# Tuning a minibinder against an AraC family regulator

The target is an AraC family transcriptional regulator from Bacillota, or possibly one domain of it.

Target sequence: MVAIFRISAEPLLFVHEMRGLGKKLSITMKGDVEMNYKIEKKEAFRIVGVKKHFDCNIEENFSEIPQFWTEVIQNGMMMEIGKMSDQDPYGILGASAGMNGKDFDYYIAAATGSPTPQNMTEYEVPQATWAIFQCIGPMPKAIQELQKRIITEWLPTSGYEYADAPDIEVYPAGDVTAQDYQCEVWLPVKKK

Starting binder, 63 residues: QEEEEEVEEVLEEQRAIARRIKREMKEAKREGDPPRYRQLKRYGIKLVQILWLLFLMRFSPFQ

Every structure and binding effect described here is a computed prediction, not a measurement.

## 1. Val10 to Ser

Val10, in the binder's first helix, has no lasting contact with the target. Does the binder attach better with Ser there?

No, it is predicted to attach less well, and no reliable bound arrangement emerges. Contacts don't explain this, though Ser may weaken the helix. The starting design remains our template, the best design so far.

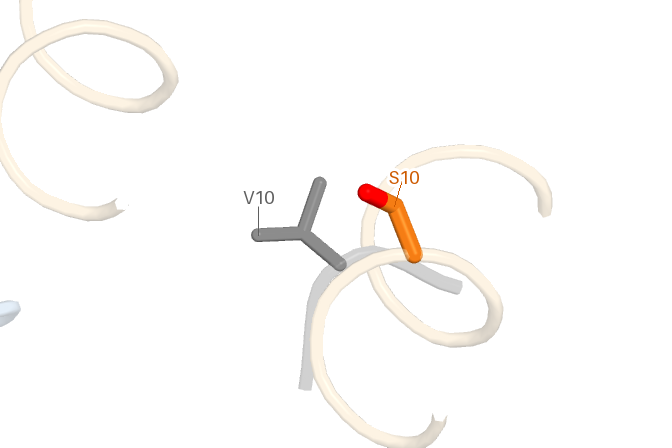
Val10 (gray) to Ser (orange), overlaid on the template's pose, with no target residue (blue elsewhere) near enough to draw. Each close-up shows one of several predicted models, with close polar atoms joined by dashes; the discussion ignores those that don't recur across predictions.

## 2. Lys41 to Trp, Met57 to Leu

In the binder's second helix, Lys41 hydrogen-bonds to the backbone of target Cys56, while Met57 grazes target Met78, Tyr171 and Val176. Does swapping both change the binder's hold?

Yes, it loses hold in the prediction and cannot be placed with confidence. Either mutation could be responsible, and neither is kept.

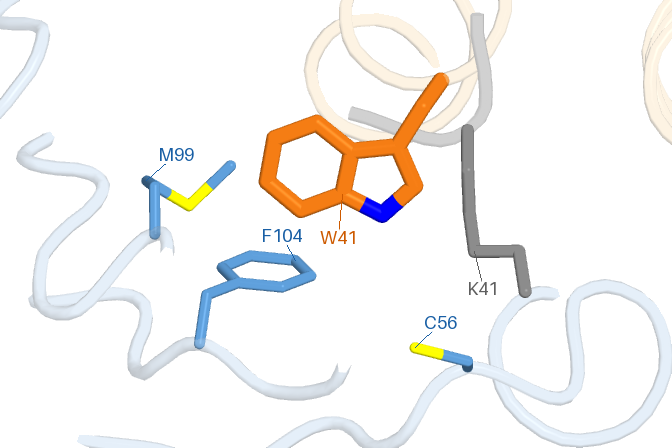
Lys41 to Trp, overlaid on the template's pose beside target Cys56, Met99 and Phe104.

## 3. Val48 to Ala

Val48, in the second helix, rests against target Phe62 and Ile65. Does trimming it cost anything?

Yes, predicted binding falls, and the binder's position becomes uncertain. With its present neighbors, Val probably fills hydrophobic space that Ala leaves empty.

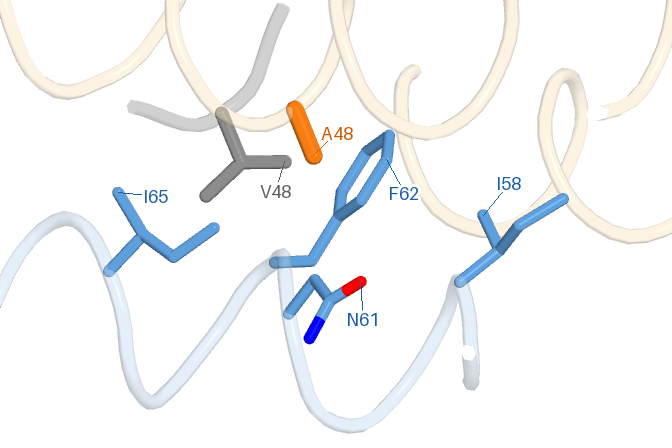
Val48 to Ala, with target Ile58, Asn61, Phe62 and Ile65.

## 4. Lys41 to Trp, Ile45 to Val, Val48 to Ala, Trp52 to Phe

These residues line one face of the second helix. Lys41 meets target Cys56, Ile45 meets target Asn61 and Phe104, Val48 meets target Phe62 and Ile65, and Trp52 meets target Ile65, Pro66 and Trp69. Does the remodelled face attach better?

Yes, it is predicted to attach better, and this becomes the template. The binder shifts, and Trp41 spreads across target Asp55, Cys56, Met99 and Gly101 through Phe104, hydrogen-bonding to target Asn61. Val45 adds target Ile65, Met99 and Tyr106, Ala48 keeps its predecessor's partners, and Phe52 meets target Trp69 and Tyr171. Binder Gln49 trades a hydrogen bond to target Trp69 for one to Tyr171, while binder Gln14 loses its bond to the target backbone.

Trp41 and Ala48 both appeared in losing variants, so context matters. Perhaps the smaller side chains let the helix settle where the big Trp ring fits, but no single mutation can claim the credit.

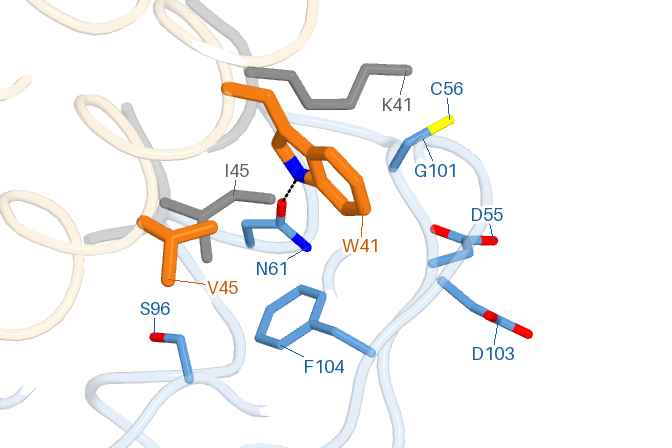
Lys41 to Trp and Ile45 to Val, with target Asp55, Cys56, Asn61, Gly101 and Phe104.

## 5. Gln14 to Arg, Met25 to Arg, Arg38 to Met, Phe52 to Tyr

In the first helix, Gln14 touches target Phe62 and Met25 touches target Ile58. In the second, Arg38 meets target Gly101, and Phe52 meets target Trp69 and Tyr171. Does this variant hold on differently?

Yes, its predicted hold is far weaker. The binder moves, putting Arg14 near target Lys148, where like charges may repel. Arg25 only brushes target Ile58 and Glu59, Met38 meets target Asn100 and Gly101, and Tyr52 ends up against target Phe62 and Pro66. Several of these changes could share the blame.

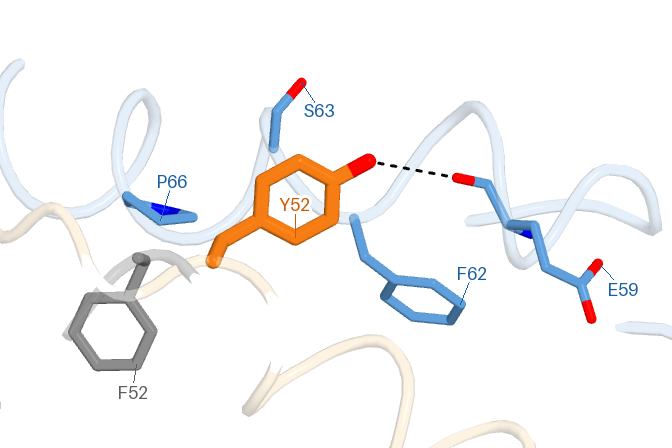
Phe52 to Tyr, with the old binder overlaid on the new pose near target Glu59, Phe62, Ser63 and Pro66.

## 6. Gln14 to Leu

Gln14 leans on target Phe62. Is there any cost to making it hydrophobic?

Yes, predicted binding drops sharply, with no dependable placement. Leu would seem a natural partner for an aromatic ring, so the contacts leave this unexplained.

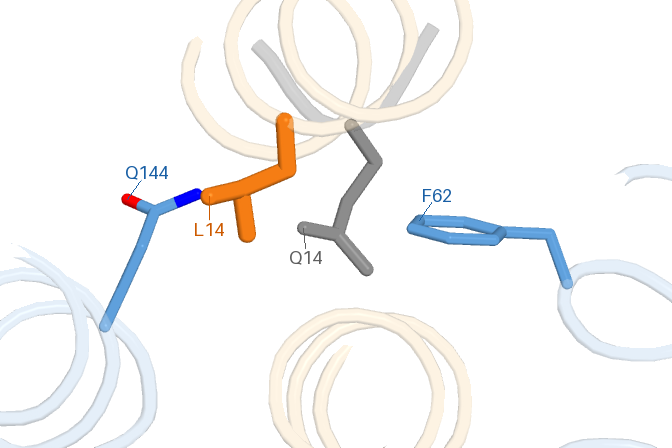
Gln14 to Leu, overlaid on the template's pose near target Phe62 and Gln144.

## 7. Pro35 to Arg

Pro35 sits early in the second helix without a regular target partner. Does the binder attach better with Arg?

Yes, modelled attachment improves, and Arg35 joins the template. It lies near target Lys192, a like charge, which hardly explains a gain. Elsewhere, binder Ala18 picks up target Glu59, while other first-helix contacts lapse. Arg may benefit from nearby target Glu161, or removing Pro may change how the helix begins.

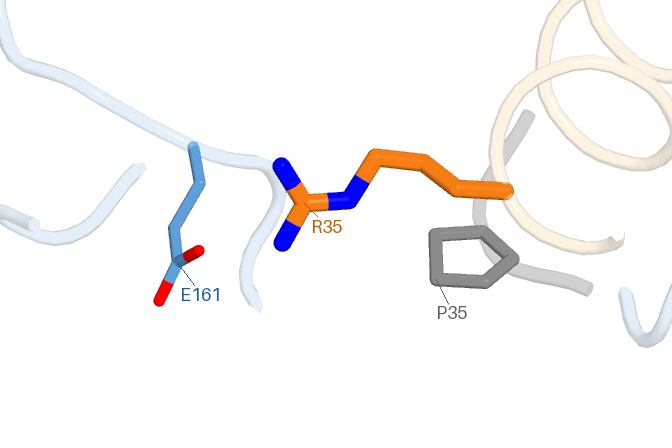
Pro35 to Arg, with target Glu161.

## 8. Ala18 to Gly, Gln49 to Val

Ala18, in the first helix, nestles against target Glu59 and Phe62. Gln49, in the second, hydrogen-bonds to target Tyr106 and Tyr171. Does replacing them alter the grip?

Yes, the predicted grip is much poorer, and no convincing complex forms. Val's side chain cannot make those hydrogen bonds, and Gly tends to loosen helices, so either could hurt.

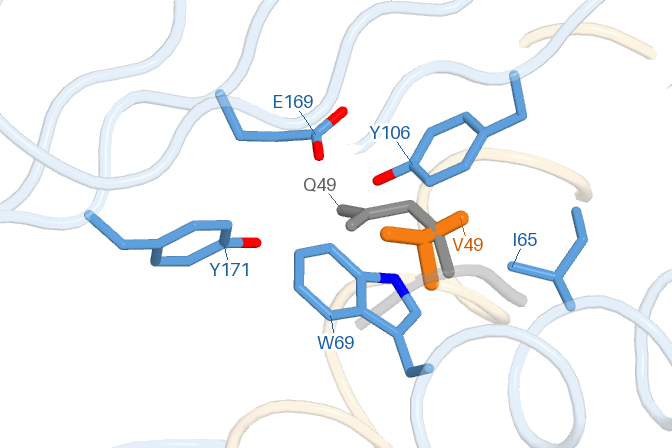
Gln49 to Val, with target Ile65, Trp69, Tyr106, Glu169 and Tyr171.

## 9. Arg38 to Asn, Gln49 to Val

Arg38 now touches target Asn100, and Gln49 links the target's Tyr106 and Tyr171. Does this pairing cost any binding?

Yes, a great deal in the prediction. The binder shifts, with Asn38 just skimming target Asn100 and Gly101. Val49 still touches target Tyr106 and Glu169, but the hydrogen bonds are gone, a plausible cause of the loss.

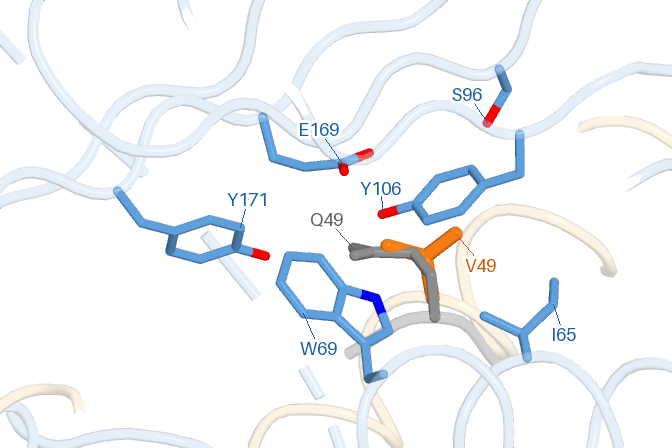
Gln49 to Val, with target Trp69, Ser96, Tyr106, Glu169 and Tyr171.

## 10. Arg42 to Val, Ala48 to Val, Leu56 to Tyr, Phe59 to Asn

Along the second helix, Arg42 forms a salt bridge with target Asp167 and lies against target Met99 and Tyr162. Ala48 touches target Asn61 and Phe62, Leu56 touches target Val176, and Phe59 grazes target Gln74. Does this step improve attachment?

No, predicted attachment is far worse, with no trustworthy bound position. Losing the salt bridge is one likely contributor, though nothing here isolates it.

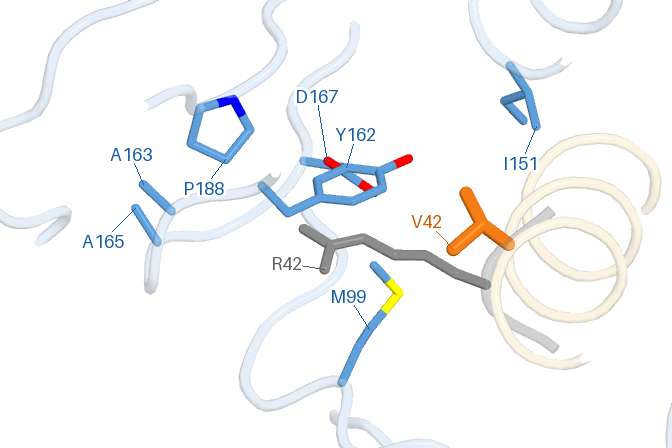
Arg42 to Val, with target Met99, Tyr162, Ala165 and Asp167.

## 11. Gln39 to Thr, Gln49 to Val

Gln39, in the second helix, rests on target Tyr162, while Gln49 bonds to target Tyr106 and Tyr171. Does the binder hold differently with both shortened?

Yes, it loses much of its predicted hold. In the shifted complex, Thr39 has no consistent partner and Val49 merely touches target Tyr106. Every Val49 variant has fared badly, which implicates the missing hydrogen bonds, although that mutation never appears alone.

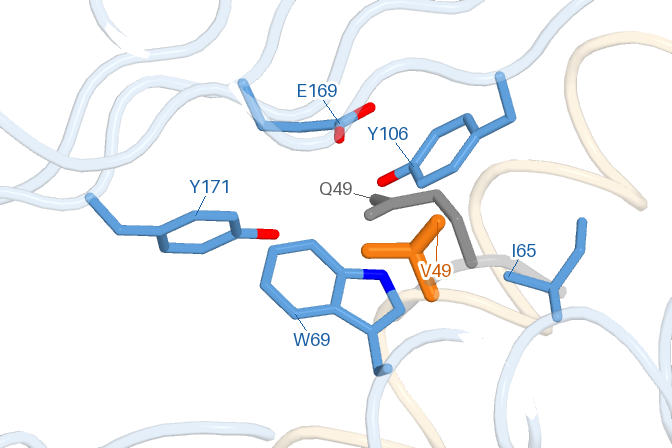
Gln49 to Val, beside target Ile65, Trp69, Tyr106, Glu169 and Tyr171.

## 12. Gln14 to Met, Arg42 to Leu, Leu53 to Gln, Leu56 to Arg

Gln14 meets target Phe62, and Arg42 pairs with target Asp167. Farther along the second helix, Leu53 covers target Met139 and Pro140 and shares target Val176 with Leu56. Do these swaps carry a cost?

Yes, computed binding falls steeply, and the binder's placement is unresolved. Removing a salt bridge while putting polar groups against a hydrophobic patch may hurt in both places.

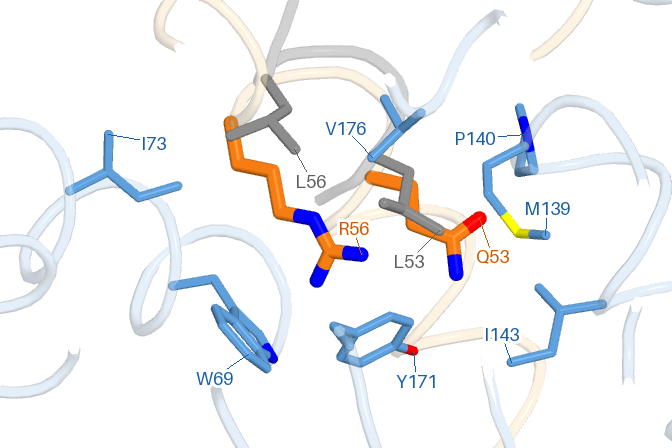
Leu53 to Gln and Leu56 to Arg, overlaid on the template's pose near target Trp69, Met139, Pro140 and Val176.

## 13. Glu3 to Lys, Phe52 to Tyr

Glu3, early in the first helix, has no stable target contact. Phe52 sits against target Trp69 and Tyr171. Does this variant attach better?

No, it is predicted to attach far less well, with no clear docking position. Both Tyr52 variants lose heavily, hinting that a hydroxyl is awkward here, but each carries other mutations too.

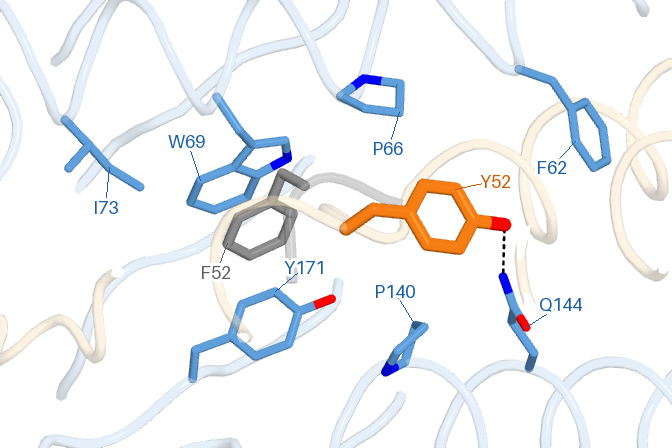
Phe52 to Tyr, with target Pro66, Trp69, Ile73 and Tyr171.

## 14. Ala18 to Gly, Trp41 to Phe, Met57 to Leu, Phe62 to Leu

Ala18 touches target Glu59 and Phe62, Trp41 covers target Met99 and Gly101 through Phe104, and Met57 meets target Thr177. The binder's own Phe62, in its tail, contacts target Met78, Ile92 and Ala173. Does the hold change?

Yes, the modelled hold weakens greatly, leaving no credible arrangement. Phe may cover too little of Trp41's broad site, but the other mutations cloud that reading.

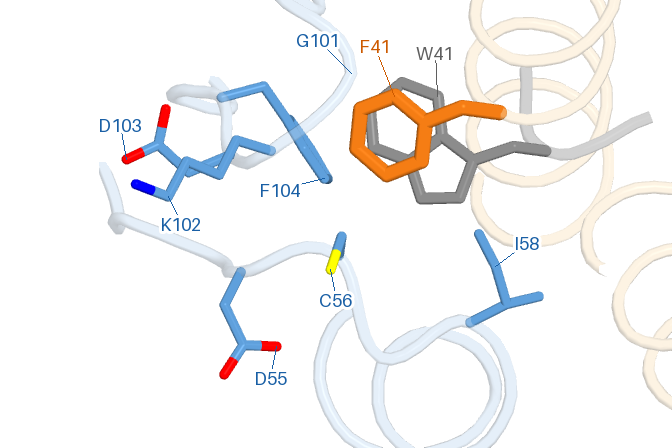
Trp41 to Phe, with target Asp55, Cys56 and Gly101 through Phe104.

## 15. Tyr43 to Phe, Leu53 to Tyr

On the second helix, Tyr43 lies along target Gln147, Lys148 and Ile151, and Leu53 against target Met139, Pro140 and Val176. Do we give up any binding?

Yes, the predicted loss is large, and the complex becomes uncertain. Tyr53 may crowd its patch, or the hydroxyl of Tyr43 may matter.

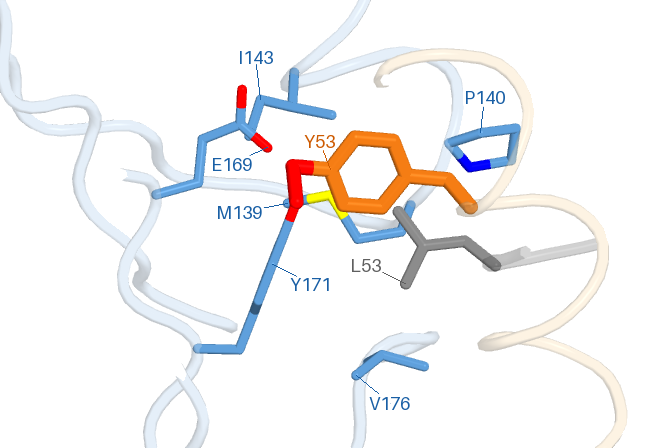
Leu53 to Tyr, with target Met139, Pro140, Ile143, Tyr171 and Val176.

## 16. Glu3 to Val, Lys26 to Glu

Neither of these first-helix residues keeps regular contact with the target. Does changing them improve attachment?

Yes, predicted attachment is better, and both enter the template. Val3 reaches target Ile4, while Glu26 remains without a partner. Binder Met25 regains target Ile58, and the binder's tail lets go of target Met78. The added hydrophobic contact may help, as may altered charges along the helix, but the effects cannot be separated.

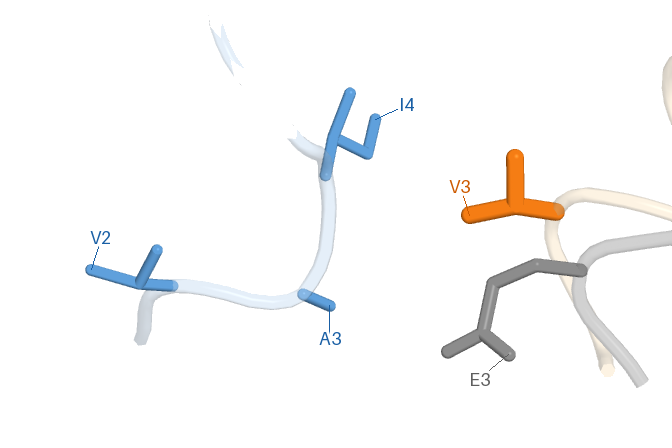
Glu3 to Val, with target Val2, Ala3 and Ile4.

## 17. Gln14 to Lys, Lys22 to Tyr, Gly44 to Met, Lys46 to Asp

In the first helix, Gln14 touches target Phe62, and Lys22 forms a salt bridge with target Glu59. In the second, Gly44 brushes target Ile58 and Phe62, while Lys46 pairs with target Asp167 and Glu169 and hydrogen-bonds to target Gln147. Does this variant hold differently?

Yes, it is predicted to hold far more weakly and has no settled position. Asp46 would probably face repelling acids, and Met44 may crowd the interface, though neither is tested alone. The template stands.

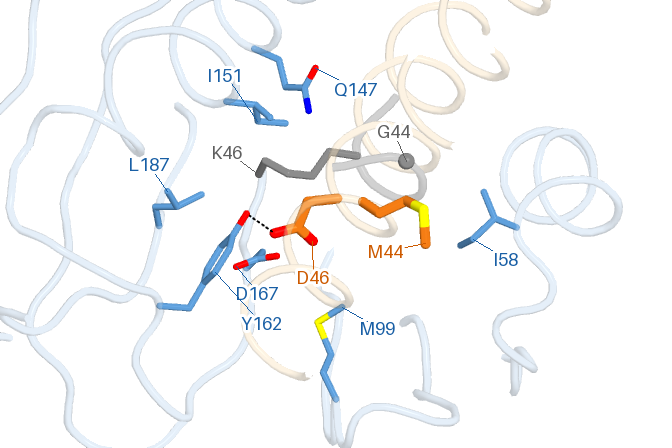
Lys46 to Asp and Gly44 to Met, with target Ile58, Gln147, Tyr162 and Asp167.

## What the predictions favor

The best design comes from step 16 and is predicted to bind far better than the start. It carries Val3, Glu26, Arg35, Trp41, Val45, Ala48 and Phe52.

Final sequence: QEVEEEVEEVLEEQRAIARRIKREMEEAKREGDPRRYRQLWRYGVKLAQILFLLFLMRFSPFQ

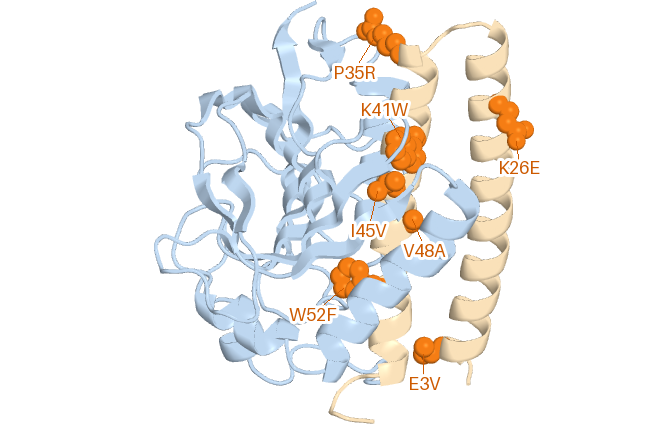
The whole final complex, with the target pale blue, the binder pale orange and side chains that differ from the start as orange spheres.

The predictions favor an interface carried by the binder's second helix, with its hydrophobic side chains sized as a set. Broad Trp41 covers the target's Met99 to Phe104 region, compact Val45 and Ala48 meet target Ile65 and Phe62 respectively, and Phe52 joins target Trp69 and Tyr171. Aliphatic Leu53 suits target Met139 and Pro140.

They also favor positive side chains facing the target's acids. In the final model, Lys22 pairs with target Glu59, Arg35 with target Glu161, Arg42 with target Asp167, and Lys46 with target Asp167 and Glu169. Position 49 appears to need a hydrogen-bonding side chain such as Gln for target Tyr106 and Tyr171.

The clearest things to avoid in the binder are Ser10 and Leu14, each of which lowers predicted binding on its own. Evidence from combined mutations also argues, less firmly, against Val49, Tyr52, Gly18, a smaller ring at 41, polar or bulky replacements for Leu53, and removing the positive charge at 42 or 46.